# An antibody Fv against a cytidine deaminase

The starting design was an antibody Fv placed against cytidine deaminase from Sphingomonadaceae. All structures and binding effects described here were predicted by computation, and none was measured.

Target sequence: MTMKDASVAALVEAARGAMAHAHAPYSGFAVGAAVRLTDGEIVAGTNFENASYGLSLCAETVALATVNSRGRLADVEAIAVVGGADGVTPCGRCRQVMVEAEQIAGRPIAVYCASASGDAVTEHRVSALLPYAFGPMDLGVTRKKRS

Starting design: VH: QVQLQESGAELVRPGASVKLSCKASGYDLTLYRMNWVKQRPGQGLEWIGNIATLLDYPNYNQKFKDKATLTVDKSSNTAYIQLSSPTSEDSAVYYCTRYDFDDDYWGQGTTLTVSA VL: DIQLTQSPALMSASPGEKVTMTCSASSSVRGVYWYQQKPRSSPKPWIYLTSYLASGVPARFSGSGSGTSYSLTISSMEAEDAATYYCQQRGSRSYTFGGGTKLELK

Predicted structure:
Amino acid sequence: MTMKDASVAALVEAARGAMAHAHAPYSGFAVGAAVRLTDGEIVAGTNFENASYGLSLCAETVALATVNSRGRLADVEAIAVVGGADGVTPCGRCRQVMVEAEQIAGRPIAVYCASASGDAVTEHRVSALLPYAFGPMDLGVTRKKRS
Amino acid sequence: QVQLQESGAELVRPGASVKLSCKASGYDLTLYRMNWVKQRPGQGLEWIGNIATLLDYPNYNQKFKDKATLTVDKSSNTAYIQLSSPTSEDSAVYYCTRYDFDDDYWGQGTTLTVSA
Amino acid sequence: DIQLTQSPALMSASPGEKVTMTCSASSSVRGVYWYQQKPRSSPKPWIYLTSYLASGVPARFSGSGSGTSYSLTISSMEAEDAATYYCQQRGSRSYTFGGGTKLELK
Repeated sequence: MTMKDASVAALVEAARGAMAHAHAPYSGFAVGAAVRLTDGEIVAGTNFENASYGLSLCAETVALATVNSRGRLADVEAIAVVGGADGVTPCGRCRQVMVEAEQIAGRPIAVYCASASGDAVTEHRVSALLPYAFGPMDLGVTRKKRS
Repeated sequence: QVQLQESGAELVRPGASVKLSCKASGYDLTLYRMNWVKQRPGQGLEWIGNIATLLDYPNYNQKFKDKATLTVDKSSNTAYIQLSSPTSEDSAVYYCTRYDFDDDYWGQGTTLTVSA
Repeated sequence: DIQLTQSPALMSASPGEKVTMTCSASSSVRGVYWYQQKPRSSPKPWIYLTSYLASGVPARFSGSGSGTSYSLTISSMEAEDAATYYCQQRGSRSYTFGGGTKLELK
């Protein structure tokens, strides 16, 4: 088993573990997400739905918001998203959240998609999931070094 | 294939600012942070900092924040480190490196000598 | 600011001996990276995330540890293993190296 394969399996398993805690009473559709950081730490998230549907947060957004709350948004390396019988891909809103994370991290972020219980994993790049995205670069987000 | 090609050895007088370069080939520099590492003769490795090359946003080891300035020229696919007011303690080999999960790349190093 | 302390700073081993060196962190880390460096060469990736060998690294090498205590082990010393080994942590916006362990052939 390669290091990449073992790393992906661990990330997918963490995302699956998080599904058990989903708050998804309106859709009935649990999703788990996990984020791997540069030191190997894994941060998980799951659905946080709201009765006002526009306020619902996807698993990926919950996981990335948690990473940010720990001061580690720049440390994101990879994301897993799991759910459904055949697997899921991130919604468009979460793809935009991932673009923010990718540009801040300054490295390509891989997104691994898997089903709730199967062995198959598909790999995507954030840039392929949301081509022509608007992000920090477009707003000139730059911190000058001390001058 | 990814290569990081560093500038040649430098000999400078104390106090004369110096700028070392690291040209990336085989990938778009803006896709990865560029890291810089110092190694004095017979000494260990010290991480100086890195720069988010897309956003031109540096992150420094506190020890080096008043010594080093990290910059990037996206058009030439080249990263730079500038050392202010060099002393003999700045005499070292300087490496640029691109860390990744399973795919680290290192330059060959640039030897800086600050004459006494 | 996490400090990594490597022990011993210098050691020798004969061919066939088991070698173990350590990397201690001043506070808990999630994992460490190991590099091998030979004279006049840049450091080479050796072990990722505590225990995963880099491509081309011989199976006689292993890494282990958690929290504040990590180690690199060579099950049977070979002449080409003589080098300096560094550990590194990659968290909390600072990538810290240990001071290194120089391993010499006896």

With residues numbered sequentially along each chain, the heavy chain covered the end of a target helix at Gln103 to Ala105 and a neighboring patch at Pro136 and Met137. The light chain lay against the target loop at Thr38 and Asp39. Aromatic side chains from both chains gathered around Met3, in the target's N-terminal helix.

## The light chain from the target's N-terminus to Arg72

The first variant carried light Y52I, replacing a CDR-L2 tyrosine that rested on target Met3 and Ala6. It was predicted to impair binding, so the starting design remained the current lead. Isoleucine kept only Met3, and light Leu49 lost contact with target Gly40. The smaller, branched side chain probably covered less of the helix than a flat ring could.

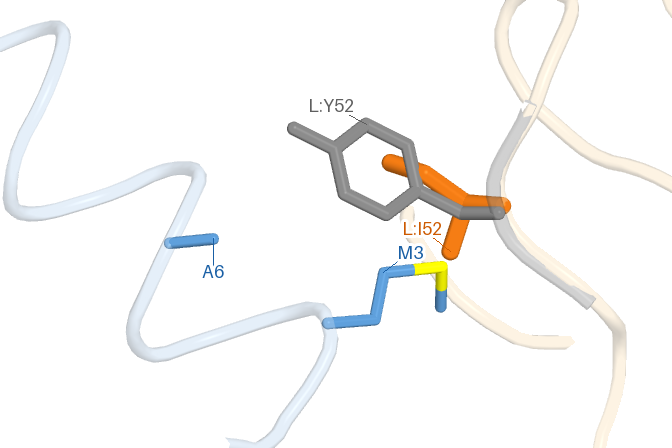
Light Y52I beside target Met3 and Ala6, with the old side chain in gray, the new one in orange and target residues in blue. Dashes in these pictures mark polar contacts in a single prediction; the text follows the consensus of the predictions, so the two can differ.

Light R90T shortened a CDR-L3 arginine that lay against target Thr38 and made a backbone hydrogen bond to it. The calculation strongly disfavored this variant, and no reliable arrangement of the complex emerged. The long side chain may have supported the local geometry, since even a backbone bond depends on the packing around it.

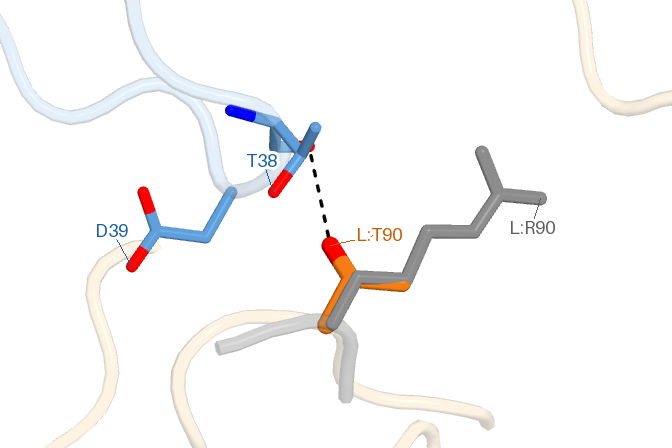
Light R90T with target Thr38 and Asp39.

Next door, light G91V added a side chain where glycine had only grazed target Arg72. It was predicted to be tolerated, without benefit, and was not kept. Valine reached target Asp39 and Arg72, and nearby light residues gained contacts with target Asp39, Ala74 and Asp75. These additions did not explain the unchanged outcome.

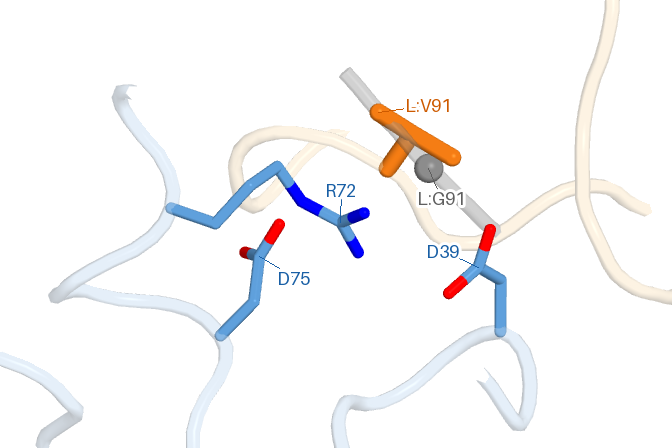
Light G91V among target Asp39, Arg72 and Asp75.

## Around target Thr142, Pro108 and Glu41

Heavy D56A removed a CDR-H2 carboxylate that scarcely reached target Thr142 and Arg143. The substitution was predicted to be severely damaging, and the Fv could not be placed with confidence. Such faint contacts did not account for the loss, although aspartate may have helped to shape its own loop.

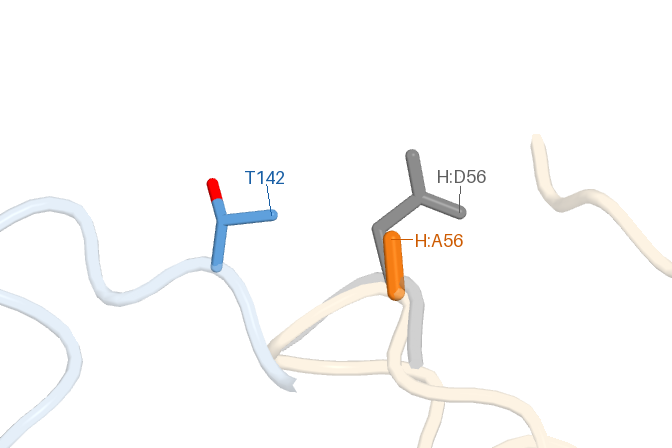
Heavy D56A near target Thr142.

Heavy Y32V came together with light R30N. The tyrosine had leaned on target Pro108, while the arginine had touched target Asp39 and formed a salt bridge with Glu41. The pair was expected to hurt badly and gave no dependable model of the complex. Aromatic rings pack well against proline, so losing the tyrosine was a plausible cause, but the two effects could not be separated.

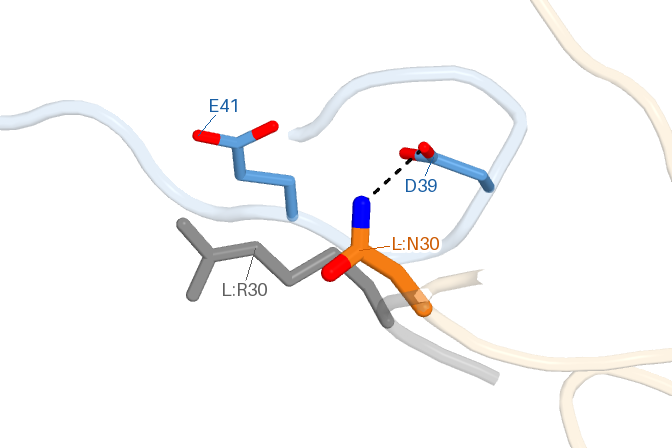
Light R30N with target Asp39 and Glu41.

## The aromatic cluster at target Met3

Another variant combined light R30S, at the arginine paired with target Glu41, and light Y52W, at the tyrosine over target Met3 and Ala6. It was predicted to improve binding and became the current lead, carrying both substitutions forward. Serine still touched target Asp39 and Glu41, without the salt bridge, while tryptophan covered target Thr2, Met3 and Ala6. The broader ring may have suited this nonpolar patch, though neither substitution was tested alone. In this combination, the salt bridge appeared dispensable.

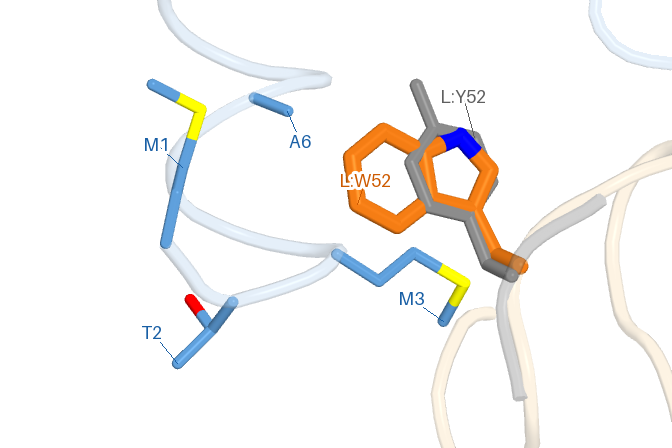
Light Y52W beside target Met1, Thr2, Met3 and Ala6.

Light G31S and light Y48D altered a glycine whose backbone bonded to that of target Asp39 and a framework tyrosine that touched target Met3. Together they were predicted to destabilize the complex greatly, leaving its structure uncertain. Aspartate was the likelier cause on chemical grounds, because placing a charge against methionine costs hydration and supplies no partner in return.

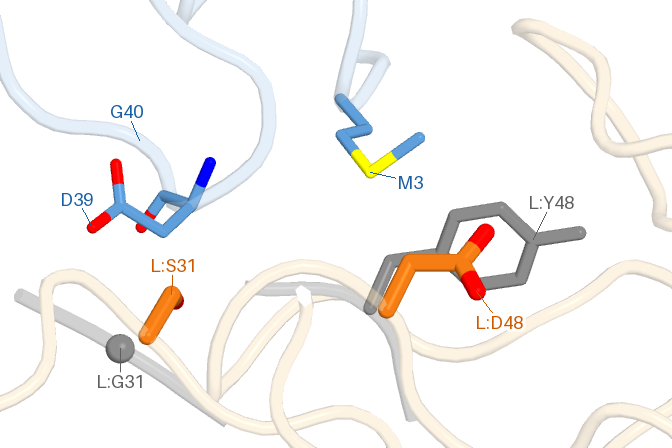
Light Y48D and G31S laid onto the earlier design's pose, with target Met3, Asp39 and Gly40.

Heavy R33L was paired with heavy F101H. The arginine had hydrogen-bonded to the backbone of target Ile104, Ala105 and Gly106, despite the like charge of nearby target Arg107. The phenylalanine had nestled against target Met3, Lys4, Ser7 and Arg36. This variant was heavily disfavored by the calculation, and its contacts could not be trusted. Leucine has no side-chain hydrogen-bond donors, and histidine is more polar than phenylalanine, so either could have removed an anchor.

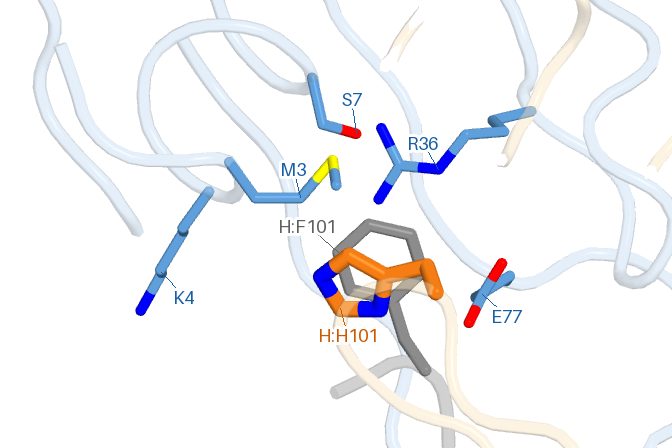
Heavy F101H among target Met3, Lys4, Ser7, Arg36 and Glu77.

## CDR-H2 and the surrounding loops

Heavy A52N replaced an alanine that had no consistent contact with the target. It was predicted to stabilize the complex and joined the current lead. The asparagine hydrogen-bonded to the backbone of target Gln103 and Ile104. Carbonyl groups at the end of a helix often lack partners within it, and the new amide probably supplied one. Here the gain could be assigned to a single substitution.

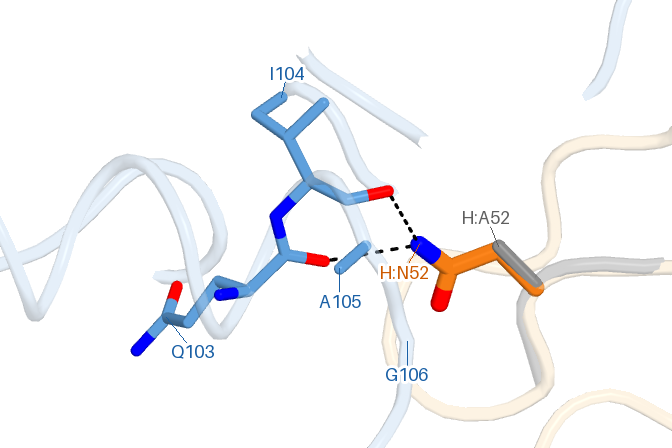
Heavy A52N beside target Gln103, Ile104, Ala105 and Gly106.

Heavy D102E lengthened an aspartate lying against target Met3, while light S92G trimmed a serine that touched target Arg72 and made a backbone hydrogen bond to Asp75. The pair was predicted to be neutral and was set aside. Glutamate kept Met3 and bonded to the backbone of target Lys4, whereas glycine made no lasting contact. A gain on one chain may have offset a loss on the other.

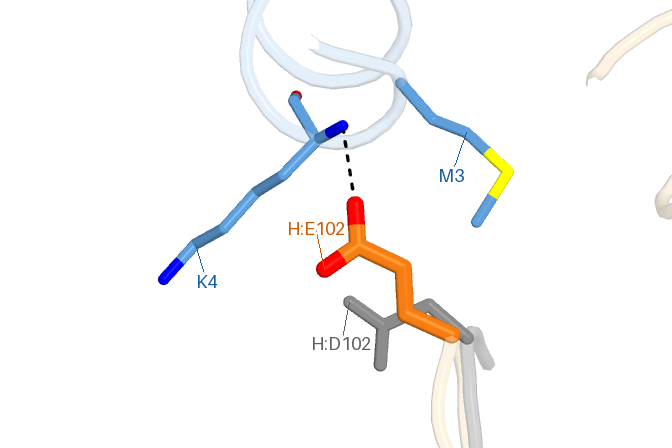
Heavy D102E with target Met3 and Lys4.

Heavy D56G and light W52N replaced an aspartate that by then touched target Lys144 and the tryptophan over target Met3 and Ala6. Binding was predicted to be sharply impaired, with no convincing placement of the Fv. Either substitution could have contributed, since removing this aspartate and removing the ring at light position 52 had each been disfavored before.

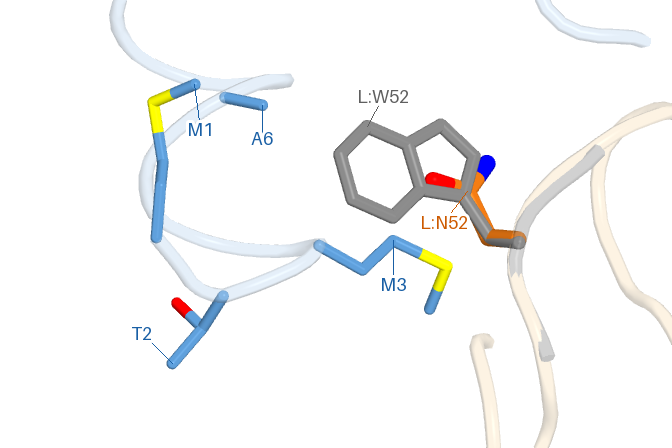
Light W52N laid onto the earlier design's pose, with target Met1, Thr2, Met3 and Ala6.

Heavy Y57E was combined with light G91K. The tyrosine had only brushed target Arg143 and Lys145, and the glycine had hardly met target Arg72 and Asp75. This variant was predicted to be advantageous, and both substitutions entered the current lead. Glutamate settled against target Arg143 and hydrogen-bonded to its backbone. Lysine reached target Asp39 and Arg72, and light Ser30 gained a backbone hydrogen bond to that aspartate.

An acid near the target's basic tail and a base near its Asp39 may have improved charge complementarity, although neither formed a salt bridge. Valine at light position 91 had touched the same residues to no advantage, which suggested that filling this space was not sufficient. The share of each substitution remained unknown.

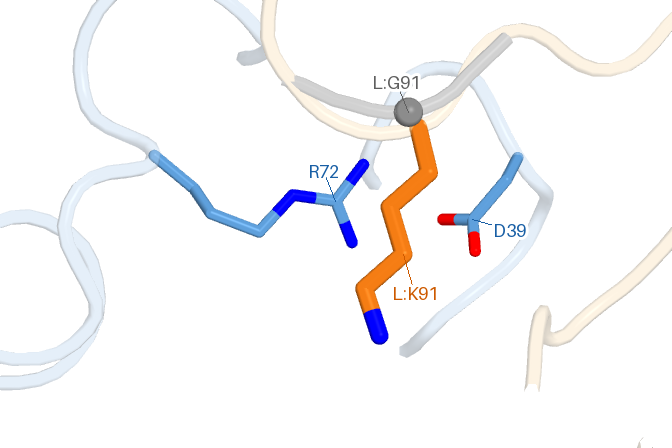
Light G91K with target Asp39 and Arg72.

## Around target Asp39 and Arg107

Light G31S was then paired with light S92N, at positions that made backbone hydrogen bonds to target Asp39 and Asp75, respectively. The variant was expected neither to help nor to hurt, and was not adopted. Both bonds survived, probably because they depended little on these side-chain changes. Target Arg107 gained a salt bridge with heavy Asp100 and lost its hydrogen bond with light Tyr95. The tolerance of serine also pointed toward light Y48D as the cause of the earlier loss.

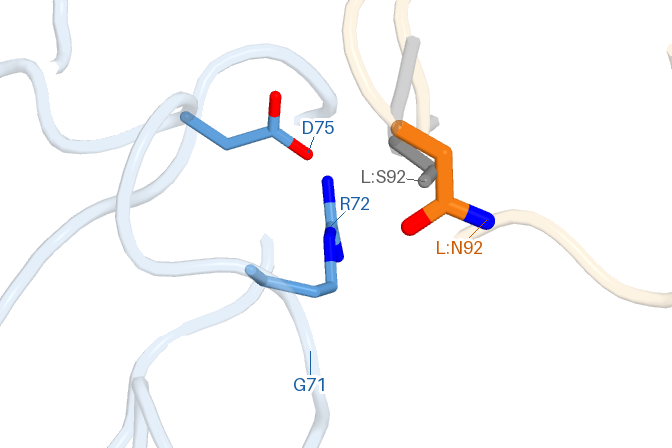
Light S92N near target Gly71, Arg72 and Asp75.

Heavy F101A and light W52N replaced the rings that shared target Met3, the first also touching target Ser7 and Arg36 and the second Ala6. The calculation disfavored the pair. Alanine made only glancing contacts, asparagine made no steady ones, and light Tyr48 also lost Met3. Uncovering this nonpolar patch probably cost more than a new salt bridge between heavy Asp100 and target Arg107 returned.

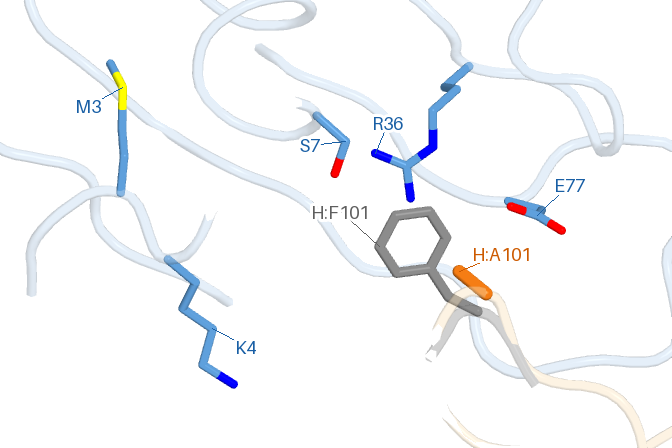
Heavy F101A among target Met3, Lys4, Ser7, Arg36 and Glu77.

Light G31S and light Y95I changed the glycine bonded to the backbone of target Asp39 and the tyrosine bonded to target Arg107. They were predicted to be tolerated, with no gain, and the current lead stood. Serine only skimmed Asp39, isoleucine had no steady partner, and light Ser30 and Lys91 also lost interactions with Asp39, while light Trp52 gained target Thr2. The contacts did not explain why these losses cost so little.

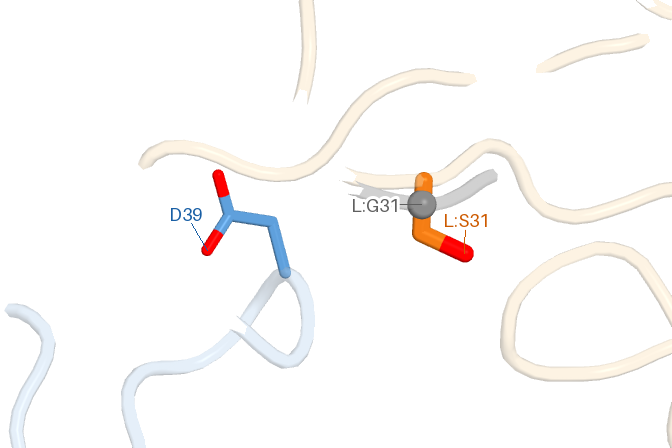
Light G31S beside target Asp39.

## The interface as a whole

The best design overall carried heavy A52N and Y57E with light R30S, Y52W and G91K. It was predicted to bind far better than the starting design, and its interface was modelled with confidence.

Final design: VH: QVQLQESGAELVRPGASVKLSCKASGYDLTLYRMNWVKQRPGQGLEWIGNINTLLDEPNYNQKFKDKATLTVDKSSNTAYIQLSSPTSEDSAVYYCTRYDFDDDYWGQGTTLTVSA VL: DIQLTQSPALMSASPGEKVTMTCSASSSVSGVYWYQQKPRSSPKPWIYLTSWLASGVPARFSGSGSGTSYSLTISSMEAEDAATYYCQQRKSRSYTFGGGTKLELK

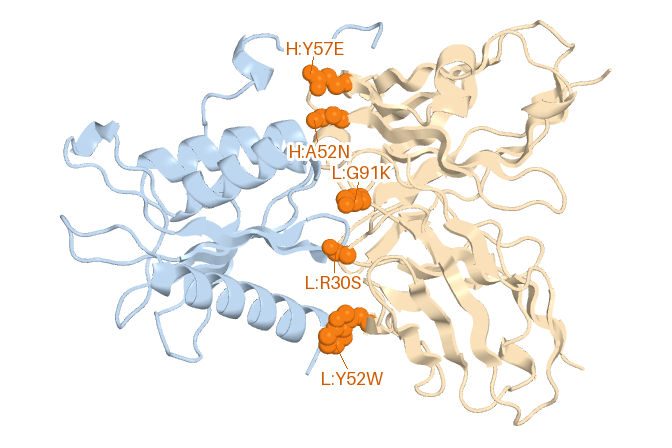
The whole final complex, with the target in pale blue, the binder in pale orange and side chains that differ from the start as orange spheres.

The predictions favored aromatic cover for target Met3 and its helix, supplied by heavy Phe101, light Tyr48 and light Trp52. At the helix end spanning target Gln103 to Ala105, they favored hydrogen-bond donors, with heavy Asn52 the clearest case and heavy Arg33 alongside it. Heavy Leu54 and Leu55 provided nonpolar contact with target Met137, but were never varied.

The calculation also favored keeping light Arg90 against target Thr38 and aspartate at heavy position 56. Heavy Glu57 near target Arg143 and light Lys91 near target Asp39 were favored as a pair, while light positions 30, 31, 92 and 95 accepted some change. The substitutions to avoid were those that put smaller or more polar residues in the aromatic cluster or shortened light Arg90 or heavy Asp56. Replacing heavy Tyr32 or Arg33 also looked risky, though that evidence came only from paired substitutions.